# Antibody substitutions at a site on archaeal holo-ACP synthase

The target is an archaeal holo-ACP synthase, a type of enzyme that attaches a phosphopantetheine arm to acyl carrier protein.

Target sequence: MKIKNKIGIGADIVRVNRFEIVKNDKKFLNKVFSKKEIEYCRNKANAAERFAAKFAGKEAVMKAFSAFNKKMNLSDVEIINKNKSPKVIIKNLKGFNINLSLSHERDYAVAFALITKE

The binder is an antibody Fv with this starting sequence: VH: DVQLQESGPSLVKPSQTLSLTCSVTGDSISKDFWSWIRKFPGNRLEYMGYVYPYGLTSYNPSLKSRISITRDTSKNQYYLDLNSVTTEDTATYYCANLADNYWGQGTLVTVSA VL: DIVLTQSPATLSVTPGNSVSLSCRASQSVGNYLHWYQQKSHESPRLLIKYASTRESGIPSRFSGSGSGTDFTLSINSVETEDFGMYFCQQQFQVIATFGGGTKLEIK

The predicted pose of the binder on its target:
């Protein structure tokens, strides 16, 4: 990288059991997650873990963007899985490289986001 | 140590708004789901709804048009507003975090002319 | 709405004997069924979560079983401190529902 002026870092941890409550709440899911995200998480034995991981990912990305004074909603951040890797899509956003790592265990989901300007 | 404490009037007249406060100590309400539950005379329990950050709420359909659950993170408090009450709304009201199994002690609210 | 029907409404037992309390759901709730105890002037106390998992600090004489629509709370060798109300609660839907309760009383 020739220019290393600013890096946004965000991390989040989410308890999986919170998503045992909301995984069946269509209003909640539709306000937070895209259709693609819901289809990815739903109909799996570990649906709550998968939703928790994406939720943590959204929060981590939002926190990382605070370094650039950018405010966004959870629904503005879409996390899709491509080749088993999370890819972040944010509508109407240009000029940023967004790297996201997700991990989950039975009780917790963890997300780490690193954002740089292009 | 997490503690939840309900506060508000013990007597409300019919057609008025019932307003309760839950004060939370030992944990922050800035994350997580925070609920209201009530117990009627005769020991029937009813889940009323929850509030979550980002404007994410969910209410029991039987109460949808009358209920509002809000929060103030600077005071670490969340609130119940129940409009147009009748004597059928007489109950013990609890604030709760069901996922961590935290309950307030409950407050009896009587709706009577 | 998922209706939870508890039976019996009242159960009289001599301390030392064992009892079973029934909860039946109007549709399947998988294992998203919890059991609470509530004594007079107290908040509900969680006993069993997810049909069969005992909450921390709950005596081993309490156990839960069942899945889908039919659930049982068992109390082996009832103690005098166990008398009170027992409720089942489903969390399969976002808006939880509770059963009507079973009163456990001394015979």
């Amino acid at each position: 990288m020739k220019i290393k002026n600013k890096i946004g870092i965000g991390a989040d941890i989410v308890r999986v059991n919170r998503f045992e409550i909301v995984k069946n709440d269509k209003k909640f899911l539709n306000k937070v997650f895209s259709k693609k995200e819901i289809e990815y998480c739903r109909n799996k034995a570990n649906a709550a873990e998968r939703f928790a991981a994406k939720f943590a990912g959204k929060e981590a990305v939002m926190k990382a963007f605070s370094a650039f004074n950018k405010k966004m909603n959870l629904s503005d951040v879409e996390i899709i899985n491509k080749n088993k890797s999370p890819k972040v899509i944010i509508k109407n956003l240009k000029g940023f490289n967004i790297n996201l790592s997700l991990s989950h265990e039975r009780d917790y989901a963890v997300a780490f986001a690193l954002i740089t300007k292009e | 140590d997490v503690q939840l404490q309900e506060s508000g009037p013990s007597l409300v007249k019919p057609s008025q708004t019932l307003s309760l406060t839950c004060s939370v100590t030992g944990d922050s309400i800035s994350k997580d789901f925070w609920s209201w539950i009530r117990k009627f005379p005769g020991n029937r329990l009813e889940y009323m709804g929850y509030v979550y950050p980002y404007g994410l709420t969910s209410y029991n359909p039987s109460l949808k048009s009358r209920i509002s659950i809000t929060r103030d993170t600077s005071k670490n408090q969340y609130y119940l507003d129940l409009n147009s009450v009748t004597t059928e709304d007489t109950a013990t009201y609890y604030c709760a975090n069901l996922a961590d199994n935290y309950w307030g002690q409950g407050t009896l609210v009587t709706v009577s002319a | 709405d998922i209706v939870l029907t508890q039976s019996p409404a009242t159960l009289s037992v001599t301390p030392g004997n064992s009892v079973s309390l029934s909860c039946r759901a109007s549709q399947s709730v998988g294992n998203y069924l919890h059991w609470y105890q509530q004594k007079s002037h107290e908040s509900p106390r969680l006993l069993i979560k997810y049909a069969s998992t005992r909450e921390s600090g709950i005596p081993s004489r309490f156990s839960g079983s069942g899945s889908g629509t039919d659930f049982t709370l068992s109390i082996n060798s009832v103690e005098t401190e166990d008398f009170g109300m027992y409720f089942c609660q489903q969390q399969f839907q976002v808006i939880a529902t509770f059963g009507g309760g079973t009163k456990l009383e001394i015979k």

Binder residues carry the prefix H: or L: for the heavy or light chain, and target residues have none. Numbering runs sequentially along each chain, not by an antibody scheme. All structures and binding outcomes here are computed, with no measurement behind them.

The site takes in a strand from Asp12 to Arg15, a helix from Arg18 to Asn24, the loop residue Asp25, and further helical residues including Phe28, Lys31, Phe55, Glu59 and Leu74. The heavy chain meets the strand, Arg18 and the region around Phe28 and Phe55, while the light chain lies along Glu20 to Asp25. Each mutant is made from and compared with the parent, the best design so far.

## H:Ala99 to Asp

The interaction made by the mutant with aspartate in place of H:Ala99 is predicted to be far weaker than the parent's. The alanine, in CDR-H3, packs against Arg18. The mutant cannot be placed reliably on the target, so its contacts offer no explanation. Possibly a carboxylate is too costly to bury beside the already acidic H:Asp100.

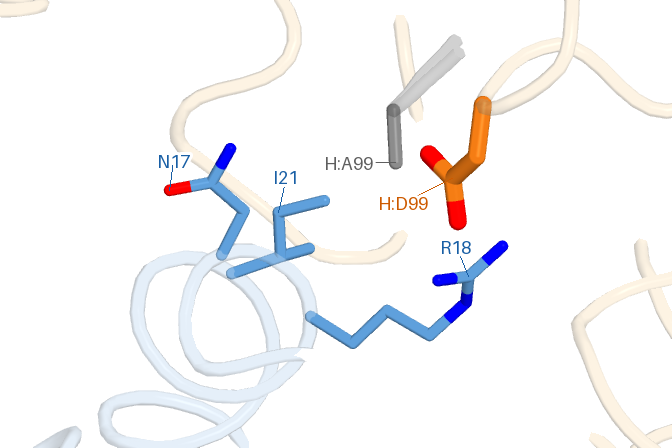
Aspartate in place of H:Ala99 near Asn17, Arg18 and Ile21, with the old side chain gray, the new one orange and target residues blue. Dashes in these pictures mark polar contacts in a single prediction; the text follows the consensus of the predictions, so the two can differ.

## H:Ala99 to Leu, L:Tyr32 to Glu

The predicted effect of leucine in place of H:Ala99 and glutamate in place of L:Tyr32 is weaker binding. Leucine keeps the Arg18 contact and reaches Ile21. The CDR-L1 tyrosine packs on Glu20 and hydrogen-bonds to it and Lys23, whereas glutamate finds no stable partner. H:Lys31 also loses its hydrogen bond to the Ile13 backbone. These losses may outweigh the added packing.

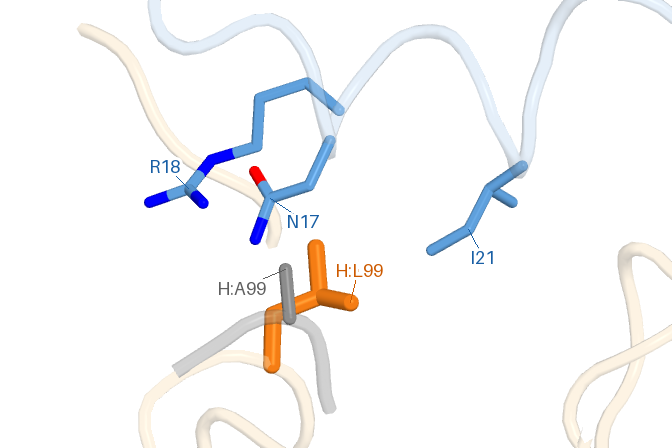
Leucine in place of H:Ala99, with Asn17, Arg18 and Ile21.

## H:Lys31 to Arg, H:Tyr54 to His, H:Ala99 to Leu

Tighter binding is computed for arginine in place of H:Lys31, histidine in place of H:Tyr54 and leucine in place of H:Ala99. Arginine preserves the Asp12 salt bridge and the Ile13 backbone bond, still near the like-charged Lys63. Histidine keeps the Glu59 hydrogen bond and Leu74 contact, trading packing on Met62 for packing on Glu59. Leucine again adds Ile21, while L:Tyr32 loses its bond to Lys23. Extra nonpolar contact may help, but the credit cannot be divided. This mutant becomes the parent.

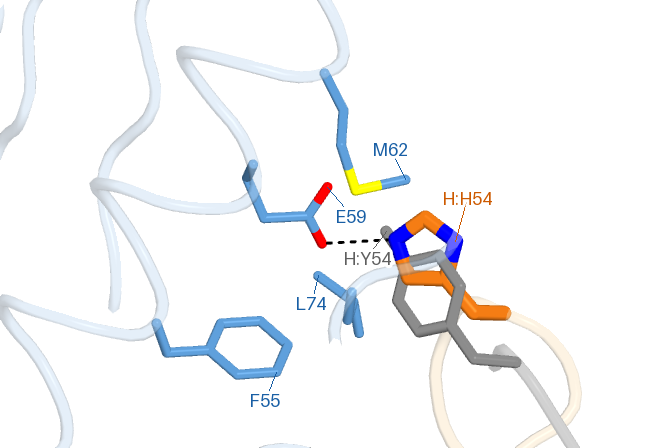
Histidine in place of H:Tyr54, with Phe55, Glu59, Met62 and Leu74.

## L:Gln91 to Trp

The binder receives tryptophan in place of L:Gln91, and its modelled grip loosens. Both side chains pack on Ile21 from CDR-L3. However, H:Phe33 trades Phe28 for Ile21, and backbone hydrogen bonds from H:Thr57 to Lys31 and from L:Phe92 to Asn24 disappear. The bulky ring may displace its neighbours.

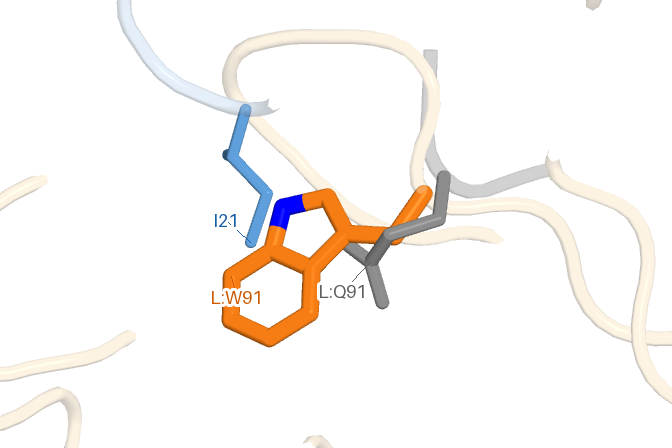
Tryptophan in place of L:Gln91, with Ile21.

## H:Asn97 to Asp, L:Tyr32 to Gly, L:Phe92 to Leu

On a quick computed pass, aspartate in place of H:Asn97, glycine in place of L:Tyr32 and leucine in place of L:Phe92 seem to hurt binding badly. H:97 only grazes Arg18 either way. Glycine gives up a slight touch on Glu20, and leucine loses the phenylalanine's packing and backbone bond with Asn24. H:Asp100 also loses its salt bridge to Arg15. New heavy-chain contacts with Ile21, Asp25 and Phe55 apparently do not compensate.

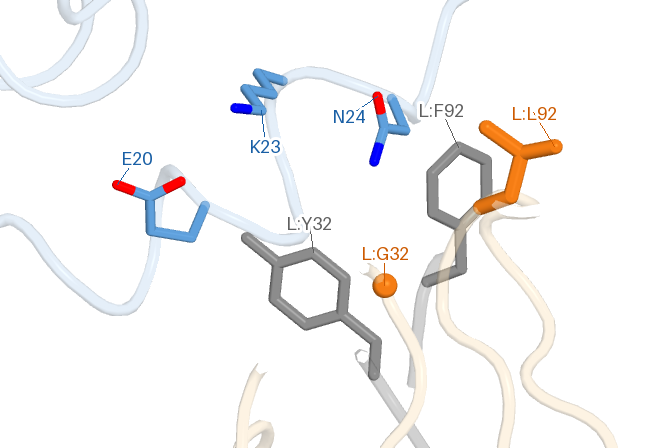
Leucine in place of L:Phe92 and glycine in place of L:Tyr32, with Glu20, Lys23 and Asn24.

## H:Phe33 to Trp, H:Leu56 to Thr, L:Val94 to Ile

With tryptophan in place of H:Phe33, threonine in place of H:Leu56 and isoleucine in place of L:Val94, the mutant is predicted to bind less strongly than the parent. Tryptophan keeps Phe28 but exchanges Val22 for Arg18. Isoleucine leaves Ile21, keeps Val22 and gains Asp25 and Phe28. The shorter, polar threonine loses leucine's packing on Phe28 and Lys31. That loss may contribute, as may L:Phe92 losing its bond to Asn24, although L:Tyr32 gains hydrogen bonds.

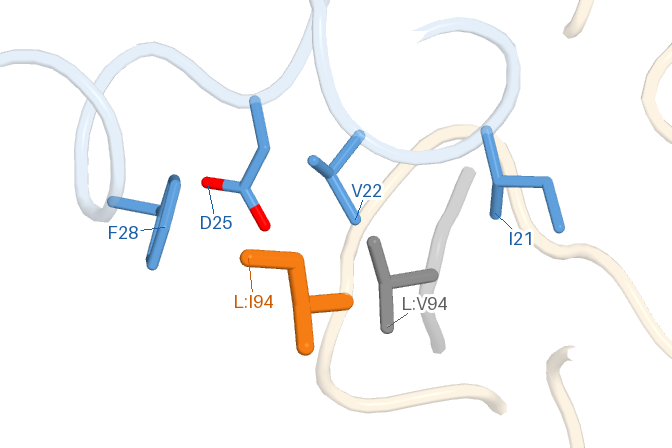
Isoleucine in place of L:Val94, with Ile21, Val22, Asp25 and Phe28.

## H:Asp32 to Gly, H:Tyr52 to Phe, H:His54 to Tyr

The interaction made with glycine in place of H:Asp32, phenylalanine in place of H:Tyr52 and tyrosine in place of H:His54 is predicted to lose strength. The ring at H:52 still packs on Phe28 and Phe55, and the restored tyrosine keeps the Glu59 bond and regains Met62. Glycine, however, forfeits the salt bridges to Arg15 and Arg18. H:Asp100 also releases Arg18, which now lies near the positive H:Arg31. Lost charge pairing is the likeliest cause.

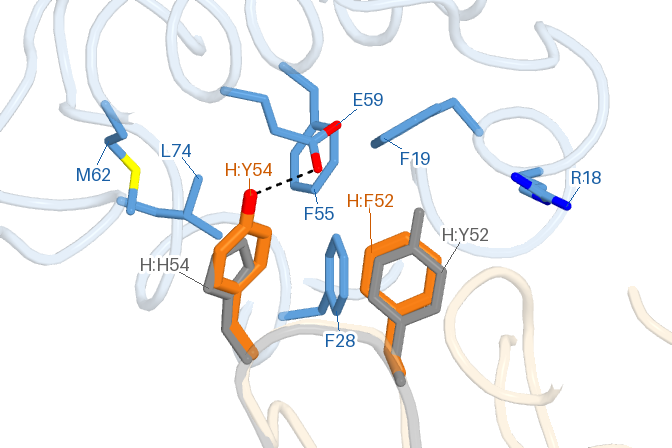
Tyrosine in place of H:His54 and phenylalanine in place of H:Tyr52, with target residues including Phe28, Phe55, Glu59 and Met62.

## H:Asp32 to Glu, H:Asp100 to Glu

The expected effect of glutamate in place of both H:Asp32 and H:Asp100 is that binding stays about the same. H:Glu100 still pairs with Arg15 and Arg18, H:Glu32 pairs with Arg18 alone, and L:Gln93 gains contact with Asn24. The flexible arginines seem to accommodate longer acids. The parent is retained.

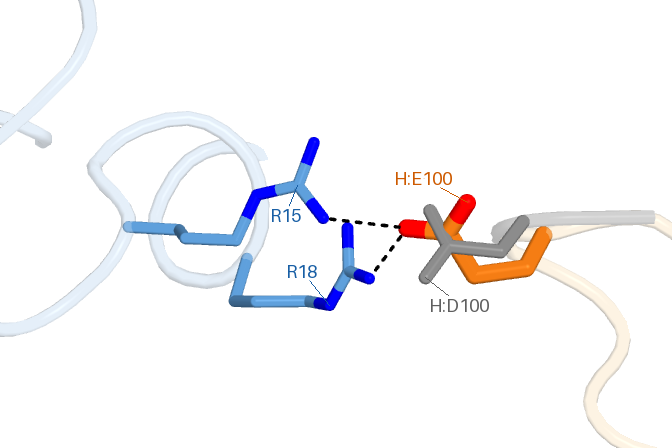
Glutamate in place of H:Asp100, with Arg15 and Arg18.

## L:Gln91 to Ile

Weaker binding is computed for isoleucine in place of L:Gln91. Packing on Ile21 persists, and H:Leu56 loses contact with Lys31, which explains little. Taken with the tryptophan result, this suggests that greater hydrophobicity is no advantage here.

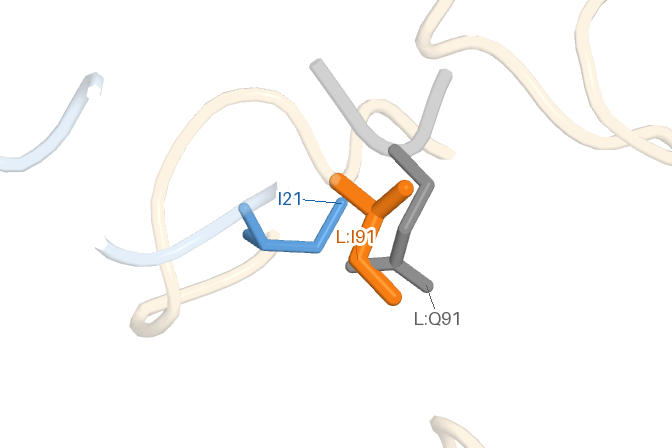
Isoleucine in place of L:Gln91, with Ile21.

## H:Asp100 to Tyr

Putting tyrosine in place of H:Asp100 loosens the modelled grip. Tyrosine hydrogen-bonds to Arg15 and Arg18 and packs on Arg15, but it cannot reproduce the aspartate's salt bridges. Since glutamate is tolerated, negative charge appears to be what this position supplies.

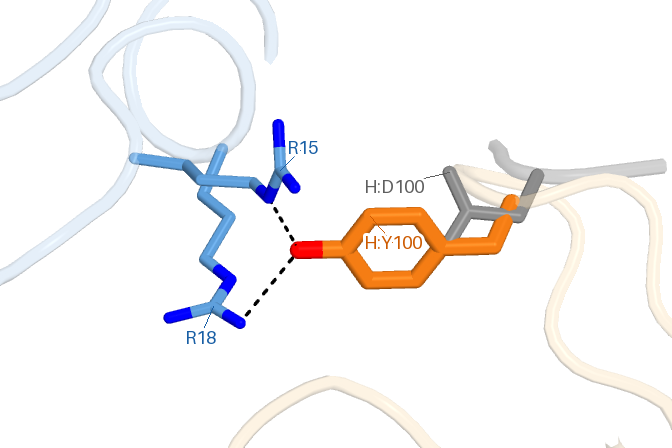
Tyrosine in place of H:Asp100, with Arg15 and Arg18.

## H:Pro53 to Thr

On a quick computed pass, threonine in place of H:Pro53 seems to help binding. The CDR-H2 proline has no lasting contact with the target, whereas threonine packs on Phe55. H:Leu56 meanwhile loses Phe28 and Lys31. The new packing, or a less constrained loop, may account for the gain. The threonine is carried forward.

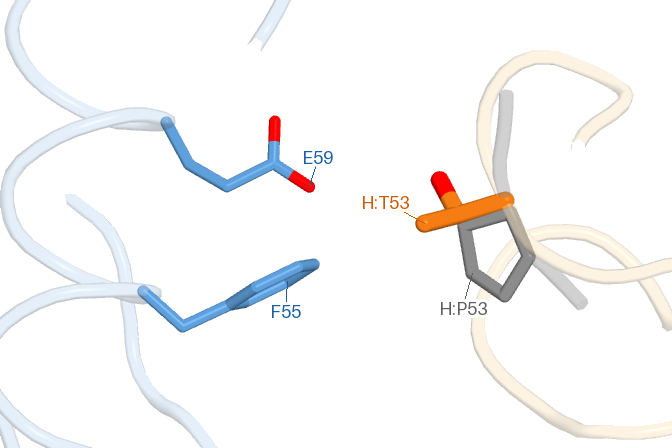
Threonine in place of H:Pro53, with Phe55 and Glu59.

## L:Val94 to Asp

The mutant with aspartate in place of L:Val94 is expected to bind less strongly than the parent. Valine packs on Val22 and forms a backbone hydrogen bond with Asp25, while aspartate only brushes Asn24, Asp25 and Lys26. Light-chain packing on Ile21, Asn24 and Asp25 also falls away, though the heavy chain gains contacts. An acid probably suits neither nonpolar Val22 nor acidic Asp25.

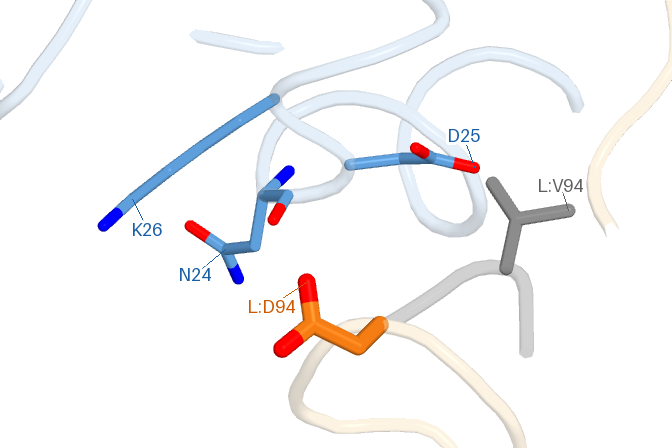
Aspartate in place of L:Val94, with Asn24, Asp25 and Lys26, the old binder being laid onto the new pose.

## L:Gly30 to Arg, L:Phe92 to Gly, L:Gln93 to Gly

The interaction made with arginine in place of L:Gly30 and glycine in place of both L:Phe92 and L:Gln93 is predicted to weaken. Arginine adds a salt bridge to Glu20 but approaches the positive Lys23. The glycines give up the hold on Asn24 and the packing on Asp25. The heavy chain gains some packing and loses some, along with the H:Asp32 bridge to Arg15 and the H:Thr57 bond to Lys31. No single cause can be isolated.

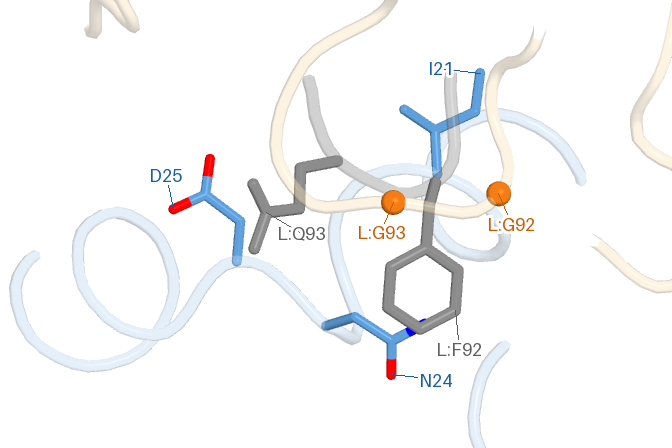
Glycine in place of L:Phe92 and L:Gln93, with Ile21, Asn24 and Asp25.

## L:Tyr32 to Glu, L:Phe92 to Gly

The predicted effect of glutamate in place of L:Tyr32 and glycine in place of L:Phe92 is weaker binding. Glutamate trades packing on Ile21 for a salt bridge to Lys23, close to the like-charged Glu20. Glycine keeps the backbone bond to Asn24 but loses the packing. Light-chain contacts with Asp25 and the H:Asp32 bridge to Arg15 also go. The adjacent opposite charges of Glu20 and Lys23 may leave little for a charged side chain to gain.

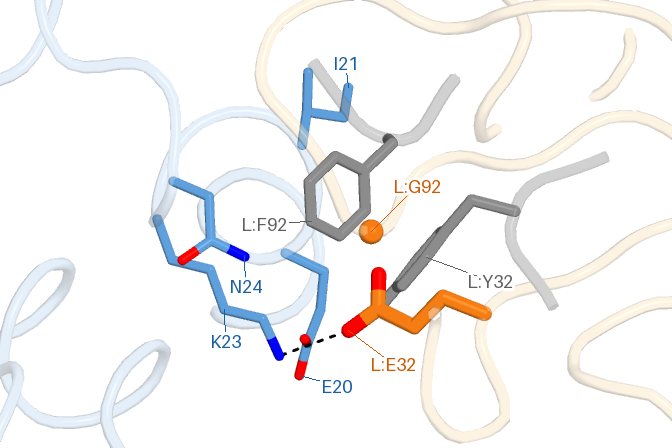
Glutamate in place of L:Tyr32 and glycine in place of L:Phe92, with Glu20, Ile21, Lys23 and Asn24.

## H:Ser58 to Gly, L:Gln93 to Gly

Tighter binding is computed for glycine in place of both H:Ser58 and L:Gln93. The serine's faint contacts with Lys27 and Lys31 vanish, and L:Gly93 only skims the target where glutamine packs on Asp25. Elsewhere H:Leu56 regains Phe28 and L:Tyr32 hydrogen-bonds to Glu20. The glycines may let the loops settle, this time with L:Phe92 intact, but neither is tested alone. Both are kept.

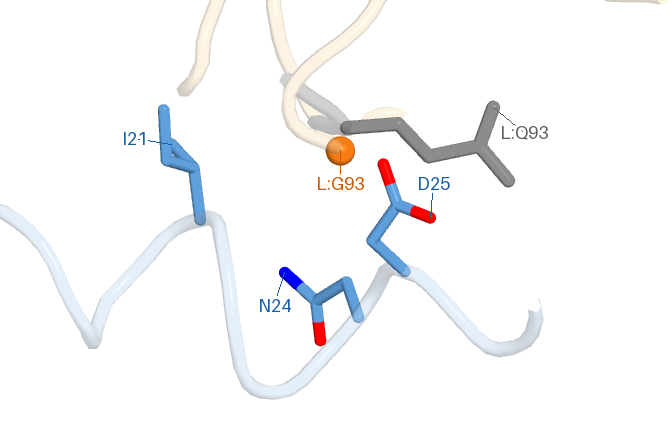
Glycine in place of L:Gln93, with Ile21, Asn24 and Asp25.

## The resulting design

This last mutant is the best overall, with a confidently modelled interface and far stronger predicted binding than the starting design. It carries H:Arg31, H:Thr53, H:His54, H:Gly58, H:Leu99 and L:Gly93.

Final sequence: VH: DVQLQESGPSLVKPSQTLSLTCSVTGDSISRDFWSWIRKFPGNRLEYMGYVYTHGLTGYNPSLKSRISITRDTSKNQYYLDLNSVTTEDTATYYCANLLDNYWGQGTLVTVSA VL: DIVLTQSPATLSVTPGNSVSLSCRASQSVGNYLHWYQQKSHESPRLLIKYASTRESGIPSRFSGSGSGTDFTLSINSVETEDFGMYFCQQQFGVIATFGGGTKLEIK

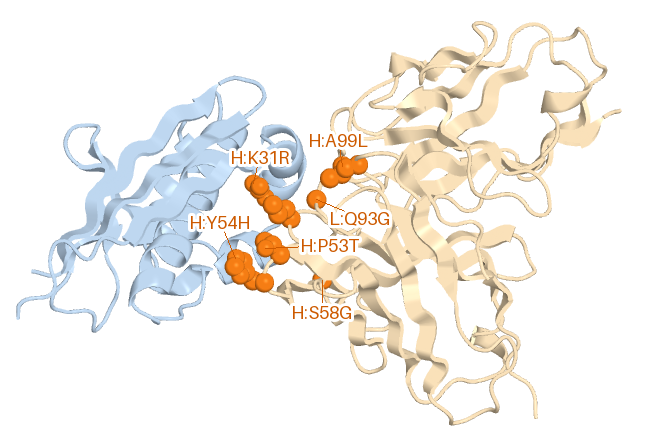
The final complex, with the target pale blue, the binder pale orange and side chains that differ from the start as orange spheres.

## What the target wants

The predictions favor acids at H:32 and H:100, either aspartate or glutamate, facing Arg15 and Arg18. The best design also pairs a basic H:31 with Asp12 and sets a small nonpolar or aliphatic side chain at H:99, with leucine reaching Ile21. H:Phe33, H:Tyr52, H:Thr53 and H:Leu56 cover Val22, Phe28 and Phe55, while H:54 offers a ring that hydrogen-bonds to Glu59.

On the light chain, the predictions favor glutamine at L:91 against Ile21, valine at L:94 against Val22 and Asp25, and aromatic residues at L:32 and L:92 along Glu20 to Asn24. The case for those aromatics, and for glycine at H:58 and L:93, rests on combined substitutions.

They argue against aspartate at H:99 or L:94, tryptophan or isoleucine at L:91, and removing the charge that faces the arginines. New light-chain salt bridges to Glu20 or Lys23 appear only in mutants predicted to bind more weakly, so they look like a poor trade for existing packing.